# Fitting a nanobody to a Myxococcota peptidoglycan-binding protein

A surface that mixes hydrocarbon with charge poses a chemical problem: a binder must cover the nonpolar groups without leaving polar ones short of water or partners. This site, on a peptidoglycan-binding protein from Myxococcota, set leucines among glutamates on helices, beside a loop bearing prolines and an arginine. All structures and effects here were computed, and none was measured.

Target sequence: MNSRSMLDALGYGTDRRELERFQRDYNRLPPKRLLPLTGRFDEATAQAIELAYESRELFKLARDGV

Starting nanobody: QVQLQESGGGLVQPGGSLRLSCAASGSTSSISIMGWYRQVPGKERELVATIGRKGFSDFADSARGRFTISRGNAKNTVYLQMNNLKPEDTAVYYCWSLSLLGGIRETWGQGTQVTVSS

The two are predicted to dock like this:
């Protein structure tokens, strides 16, 4: 499964605005890594997407506040 | 509840290597992410590296290329291999975990000192 499919499964589109939204959401949640808010598929963002997807139950819970 | 115990810190010369270990105990099946932070006195803790259950890892820019992180299958143990250490790597290193136990739980170890000095 590639990073684009993982991002989709997390509930994000793949355009610049949606990638920036993922980056902002990821930065607010533990471990509070500070991704550049570029809206681009850079290496750090791809790794963050993979980690968030691997722990997607926890990621979605933290993001959605439930 | 999850408990974390670090080991492997110490004094090393610049260019040297250290291997940190973190053993998790308690409700370890609930752990989704483990990793390492470090803290220099007077500064905030900063992320060094994280690793997920399937081994996907992430690194701070300062650690990328010099440090590796791995996770033991049977022991819920995480290792941080630190190579080519520099004086700026001097800090207290904390093991950290993120668990899903009816909610989101962070757990911190007690810390282990790493000193890089000639």
């Amino acid at each position: 499964m590639n990073s684009r499919s993982m991002l989709d499964a997390l509930g994000y589109g793949t355009d610049r605005r949606e990638l920036e939204r993922f980056q902002r959401d990821y930065n607010r949640l533990p471990p509070k890594r500070l991704l550049p808010l570029t809206g681009r598929f850079d290496e750090a963002t791809a790794q963050a997407i993979e980690l968030a997807y691997e722990s997607r139950e926890l990621f979605k819970l933290a993001r959605d506040g439930v | 509840q999850v408990q974390l115990q670090e080991s492997g810190g110490g004094l090393v010369q610049p260019g040297g290597s250290l291997r940190l270990s973190c053993a998790a105990s308690g409700s370890t099946s609930s752990i989704s992410i483990m990793g390492w932070y470090r803290q220099v006195p007077g500064k905030e803790r900063e992320l060094v590296a994280t690793i997920g259950r399937k081994g996907f890892s992430d690194f701070a820019d300062s650690a990328r290329g010099r440090f590796t992180i791995s996770r033991g299958n049977a022991k819920n143990t995480v290792y941080l291999q630190m190579n080519n250490l520099k004086p700026e790597d001097t800090a207290v290193y904390y093991c950290w975990s993120l668990s899903l136990l009816g909610g989101i739980r962070e757990t911190w170890g007690q810390g282990t000192q790493v000193t890089v000095s000639s």

Numbering is sequential along each chain, with no antibody scheme, and residues belong to the binder unless marked as the target's. In the starting design, CDR1 lay against target L51 and S55, CDR2 met a largely polar patch, CDR3 covered target L58 and L61, and the framework reached the target loop around P31.

## 1. K54->D

The CDR2 substitution K54->D was predicted to destabilize the complex. K54 had rested against target E54 and hydrogen-bonded to it through its own backbone. The mutant could not be placed reliably, but an acid beside a glutamate would plausibly be repelled. The starting design remained the running best.

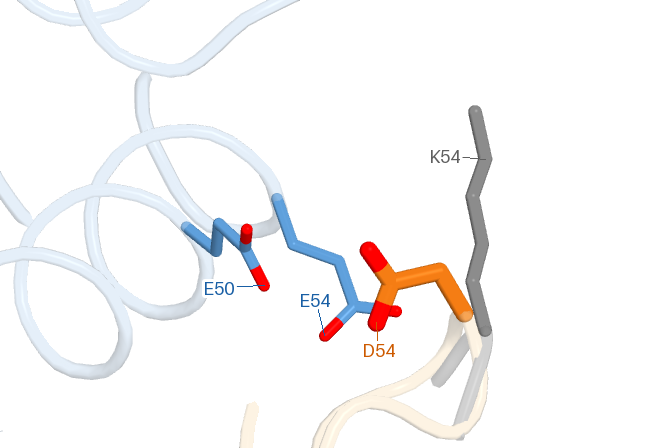
K54->D laid onto the earlier pose near target E50 and E54, with the old side chain gray, the new one orange and target residues blue. Dashes in these pictures mark polar contacts in a single prediction; a bond that most other predictions lack is treated as absent in the text.

## 2. L98->G and I104->P

With L98->G and I104->P in CDR3, predicted binding was reduced. L98 had covered target P30 and L58, and I104 target L61 and A62. No dependable pose emerged. Glycine removes a nonpolar side chain and proline constrains the backbone, so either could have disrupted this patch. Neither was kept.

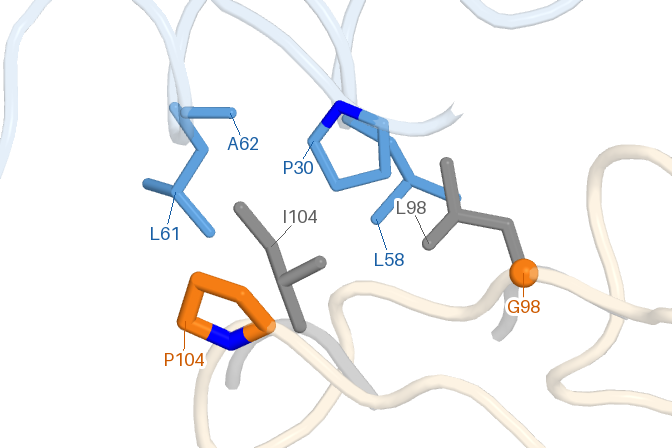
L98->G and I104->P with target P30, L58, L61 and A62.

## 3. F56->M and L100->I

Combining F56->M in CDR2 with L100->I in CDR3 left predicted binding essentially unchanged. M56 retained the ring's contacts with target E50 and E54, reached target L51 and made a backbone hydrogen bond to target E54. I100 stayed against target E57 and, along with I33 and I104, picked up target L58. The extra contacts brought no clear benefit, and the running best stood.

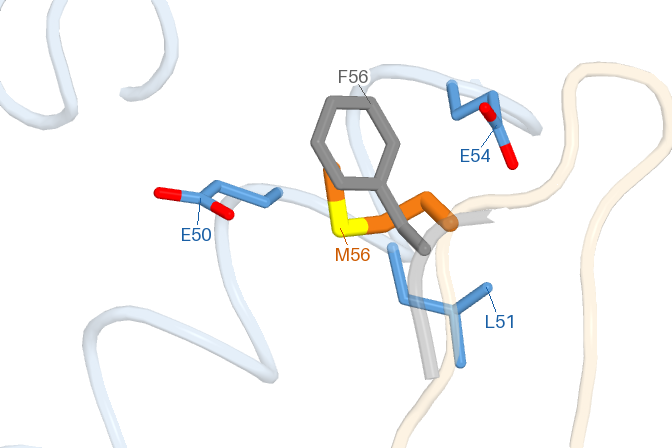
F56->M with target E50, L51 and E54.

## 4. D58->V and F59->W

The CDR2 mutant carrying D58->V and F59->W was predicted to bind far more tightly and became the running best. D58 had formed a hydrogen bond with target Y26 and a salt bridge with target R33; V58 instead nestled against target Q47 and L51. The backbone hydrogen bond from F59 to target R33 disappeared, and W59 only grazed target Q47.

Elsewhere, S32 gained a hydrogen bond to target S55, F56 reached target M6, and R64 formed a salt bridge with target E43. Y37 lost its hydrogen bond to the backbone of target P31, and L47 left target P31 and R33. The binder seemed to have traded loop contacts for a better seat on the helices, although neither substitution could be credited alone.

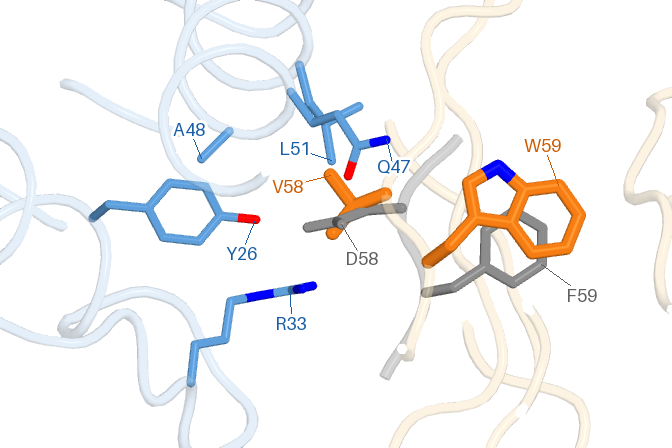
D58->V and F59->W with target Y26, R33, Q47, A48 and L51.

## 5. K54->R and S99->L

Adding K54->R in CDR2 and S99->L in CDR3 was computed to be unfavorable. R54 preserved lysine's contacts with target E54, and L99, like serine, only brushed target L58. F56 lost a backbone hydrogen bond that it made to target E54 in the running best, perhaps reflecting a small shift of CDR2. The pair was dropped.

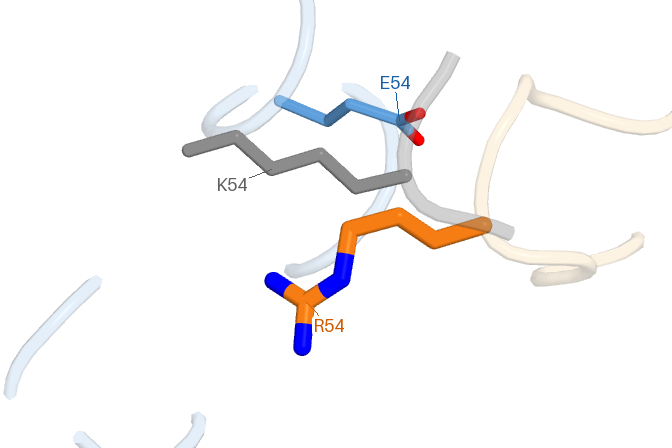
K54->R beside target E54.

## 6. K54->G and W59->F

Together, K54->G and W59->F were predicted to destabilize the complex greatly and were discarded. The mutant had no trustworthy pose. Glycine removed the side chain that lay along target E54 and may have loosened CDR2. W59 had scarcely met target Q47, but its replacement could also have contributed.

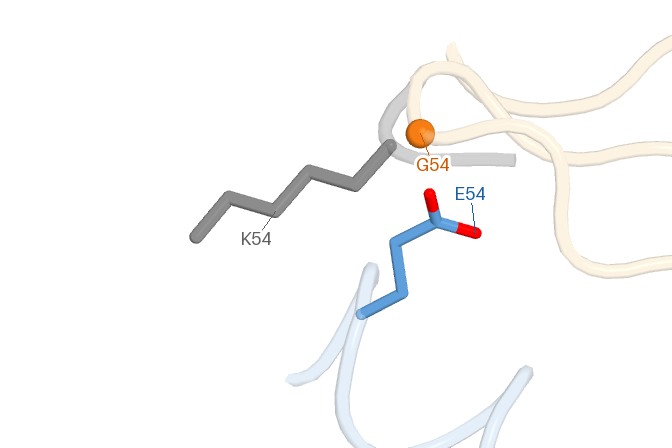
K54->G beside target E54.

## 7. V58->A and S99->R

The mutant with V58->A and S99->R was predicted to bind more weakly. Where valine had fitted against target Q47 and L51, alanine only skimmed them and target Y26. R99 had no lasting contact in place of serine's marginal one with target L58. Alanine was probably too small, though arginine may have shared the cost. G55 gained a backbone hydrogen bond to target E54, but the running best stayed.

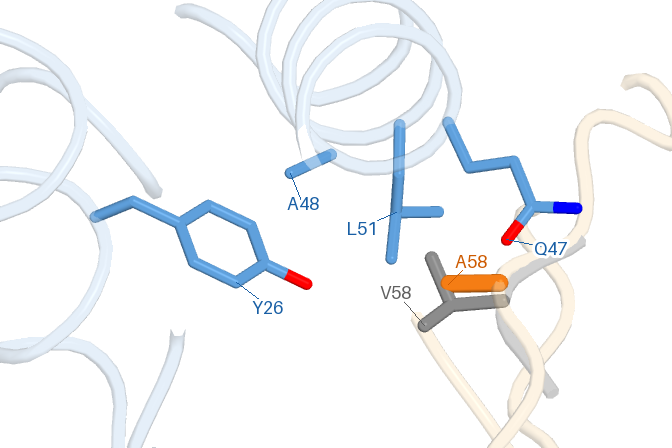
V58->A with target Y26, Q47, A48 and L51.

## 8. W96->H

Predicted binding was improved by W96->H in CDR3, and this mutant became the running best. Both tryptophan and histidine lay against target P31, as aromatic rings often do with proline, so the contacts did not explain the gain. A smaller, more polar ring may have been easier to accommodate beside the loop.

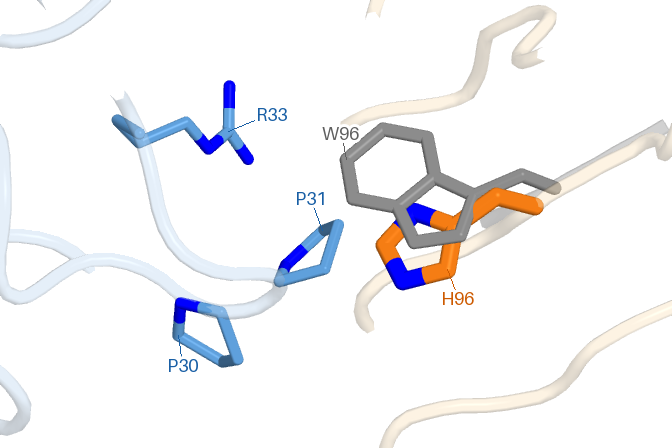
W96->H with target P30, P31 and R33.

## 9. V58->W

On its own, V58->W was computed to be highly unfavorable. Tryptophan retained target Q47, reached target L35 and A48, and hydrogen-bonded to the backbone of target A44, but gave up valine's contact with target L51. The bulky ring apparently could not sit where valine had, and its new partners did not compensate. V58 was retained.

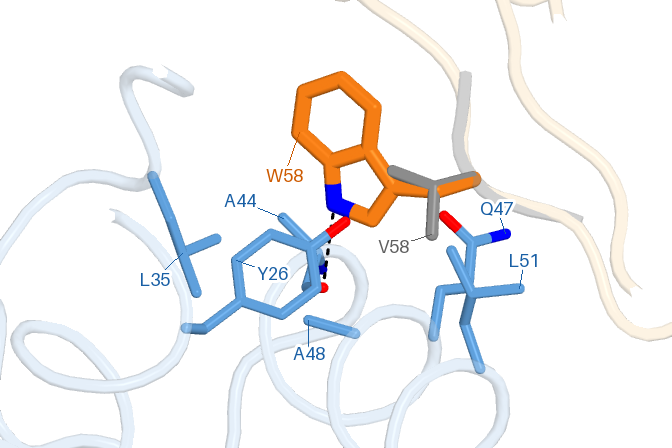
V58->W with target Y26, L35, A44, Q47, A48 and L51.

## 10. G52->T and E106->R

Predicted binding was sharply reduced by G52->T in CDR2 with E106->R in CDR3. G52 had just reached target L51 and E54, and E106 had lightly touched target P30 and P31. Without a reliable pose, crowding at position 52 and charge reversal near the target's basic loop were both possible causes. Neither substitution was carried forward.

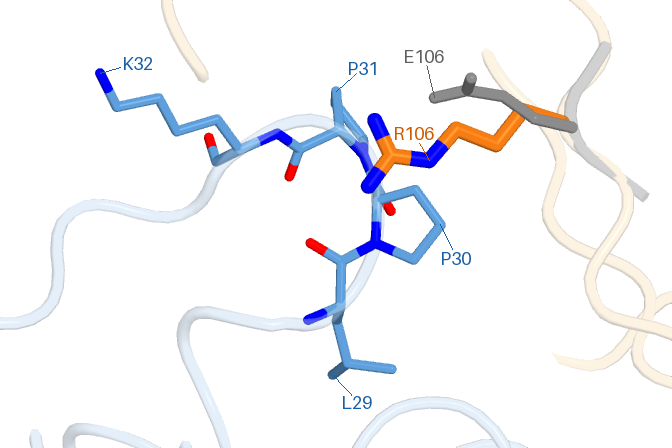
E106->R laid onto the earlier pose near target L29, P30, P31 and K32.

## 11. K54->R and V58->Y

The CDR2 pair K54->R and V58->Y was predicted to destabilize the complex severely and was set aside. K54 had met target E54, and V58 target Q47 and L51, but their replacements could not be located with confidence. The result echoed that of tryptophan at position 58, although R54 had also appeared in an unfavorable mutant.

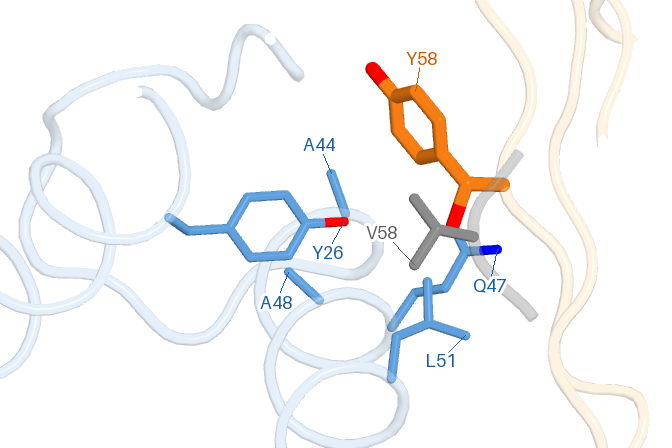
V58->Y with target Y26, A44, Q47, A48 and L51.

## 12. I104->F

With I104->F in CDR3, the nanobody was predicted to bind far more weakly. In the running best, isoleucine fitted among target L58, L61 and A62. Phenylalanine is also hydrophobic, yet it yielded no convincing pose, suggesting that this patch was sensitive to size and shape. I104 stayed.

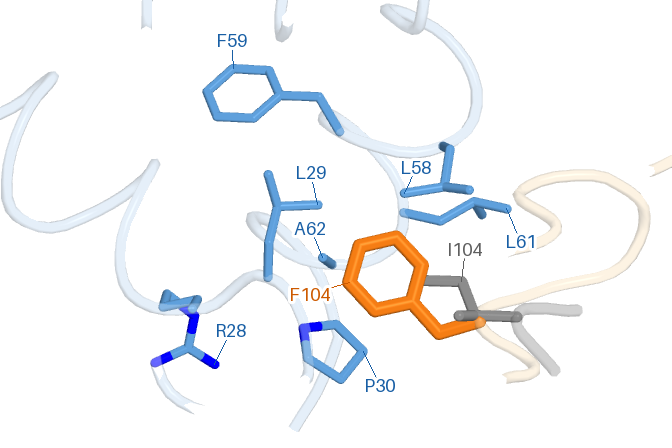
I104->F laid onto the earlier pose among target residues including P30, L58, L61 and A62.

## 13. G52->F

The single substitution G52->F was computed to be strongly unfavorable. Glycine had made only glancing contact with target L51 and E54, and the mutant's placement was uncertain. A residue with few contacts need not have room to spare: the lack of a side chain may have let CDR2 approach the helix or hold its shape. Glycine was kept.

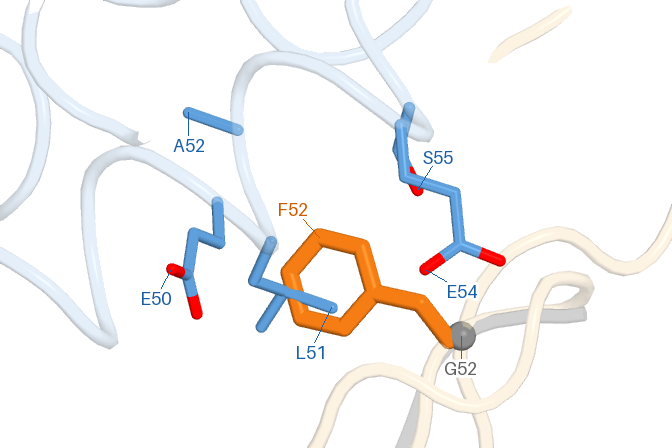
G52->F laid onto the earlier pose near target E50, L51, A52, E54 and S55.

## 14. K54->S

The K54->S mutant was predicted to bind more weakly and was not adopted. Serine hydrogen-bonded to target E54, but lysine's packing and backbone hydrogen bond there were gone, and F56 lost target M6. A short polar group seemed a poor replacement for a long, positively charged chain beside this glutamate.

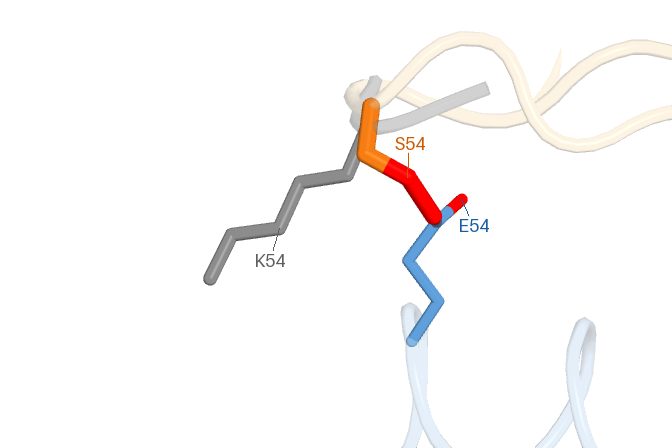
K54->S beside target E54.

## 15. S57->T and V58->D

Predicted binding was reduced when S57->T accompanied V58->D in CDR2. Threonine, like serine, hardly reached target Q47. The restored aspartate lay against target Y26 and hydrogen-bonded to it, giving up valine's contacts with target Q47 and L51, while E106 settled against target P30. This supported a role for valine in the earlier gain without isolating it. The running best was unchanged.

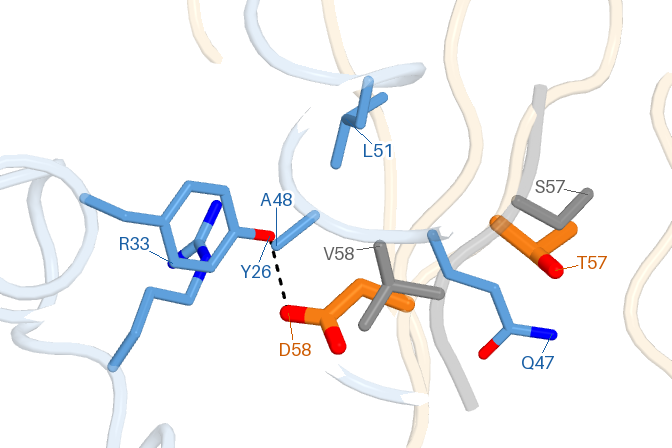
S57->T and V58->D with target Y26, R33, Q47, A48 and L51.

## 16. I33->F

In CDR1, I33->F was predicted to destabilize the complex greatly. Isoleucine had rested on target L51 and S55, and no credible pose was found for the mutant. The larger, rigid ring may have held the binder away from the helix. I33 remained.

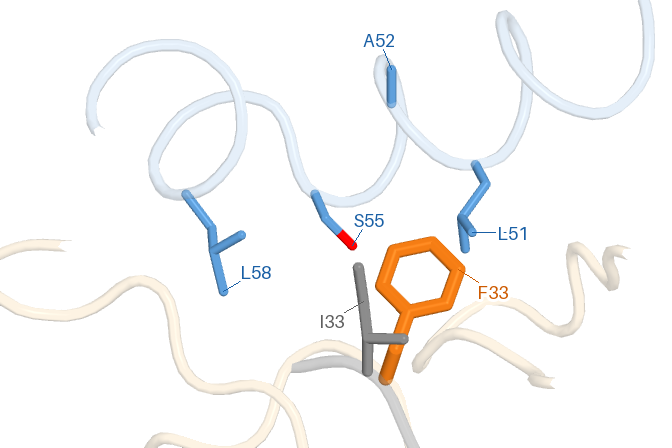
I33->F laid onto the earlier pose near target L51, A52, S55 and L58.

## 17. G52->L and H96->N

The combination of G52->L and H96->N was computed to be highly unfavorable and was rejected. Its pose was unresolved. Leucine added bulk where glycine had skirted target L51 and E54, consistent with the other substitutions there. Asparagine also removed the ring against target P31, so the effects could not be separated.

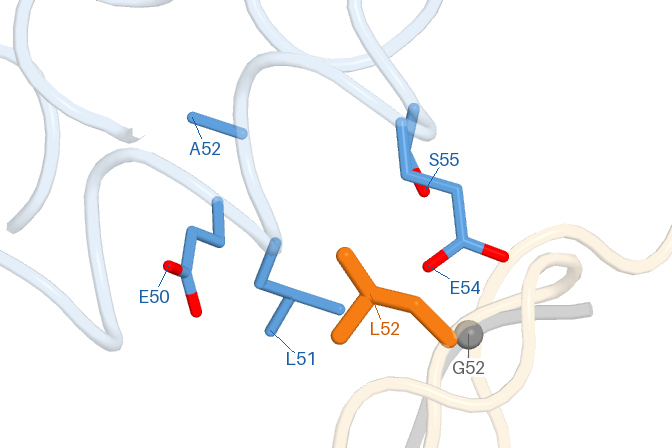
G52->L laid onto the earlier pose near target E50, L51, A52, E54 and S55.

## 18. R53->N and I104->L

The mutant bearing R53->N in CDR2 and I104->L in CDR3 was predicted to bind more weakly and was not kept. N53 preserved arginine's backbone hydrogen bond to target E54. L104 held target L58 and A62 but exchanged target L61 for P30. G55 gained a backbone hydrogen bond to target E54, and E106 a contact with target P30. Losing either the target L61 contact or arginine's charge near an acidic helix may have outweighed these additions.

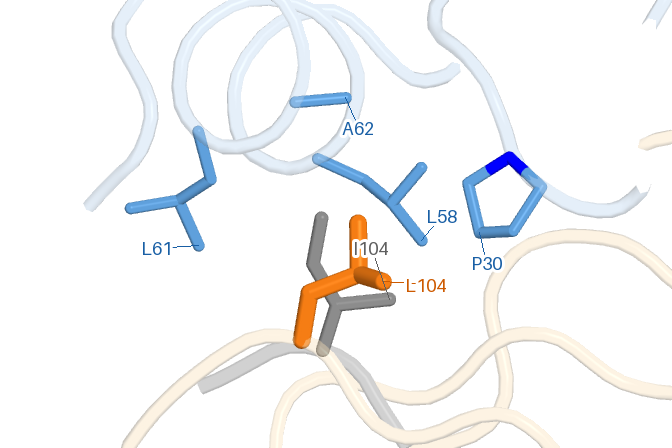
I104->L with target P30, L58, L61 and A62.

## What the predictions favored

The best design overall carried D58->V, F59->W and W96->H. It was predicted to bind far more tightly than the start, with moderate confidence in its modelled interface.

Final nanobody: QVQLQESGGGLVQPGGSLRLSCAASGSTSSISIMGWYRQVPGKERELVATIGRKGFSVWADSARGRFTISRGNAKNTVYLQMNNLKPEDTAVYYCHSLSLLGGIRETWGQGTQVTVSS

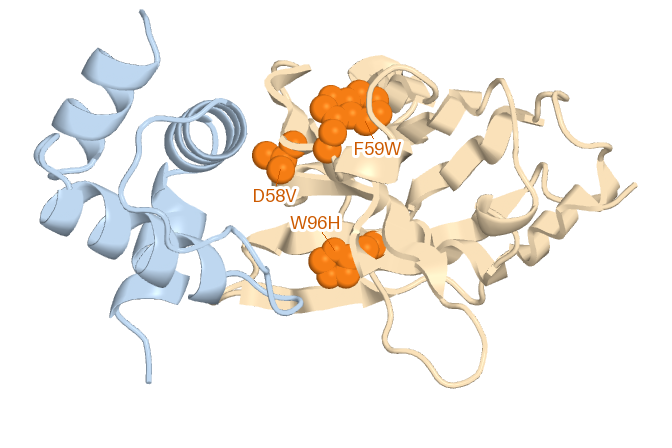
The final complex, with the target pale blue, the binder pale orange and the side chains that differ from the start as orange spheres.

The predictions favored aliphatic side chains against the target's helical leucines: I33 and V58 at target L51, and L98, L100 and I104 around target L58. Valine was the best residue tried at position 58, though alanine, aspartate and tyrosine were each introduced alongside another substitution. At target P31, histidine was preferred to tryptophan at position 96, with framework Y37 and W108 also meeting the proline.

Along the acidic stretch, the favored design kept lysine at position 54 and backbone hydrogen bonds from R53, K54 and F56 to target E54, with F56 also covering target M6 and E50. S32 bonded to target S55, and R64 paired with target E43. The separate value of W59 remained unknown.

The predictions argued against large aromatic rings at positions 33, 58 and 104, acidic or short side chains at position 54, and replacing glycine at position 52. Overall, they favored side chains sized to fit the site, and added contacts alone were no guarantee of improvement.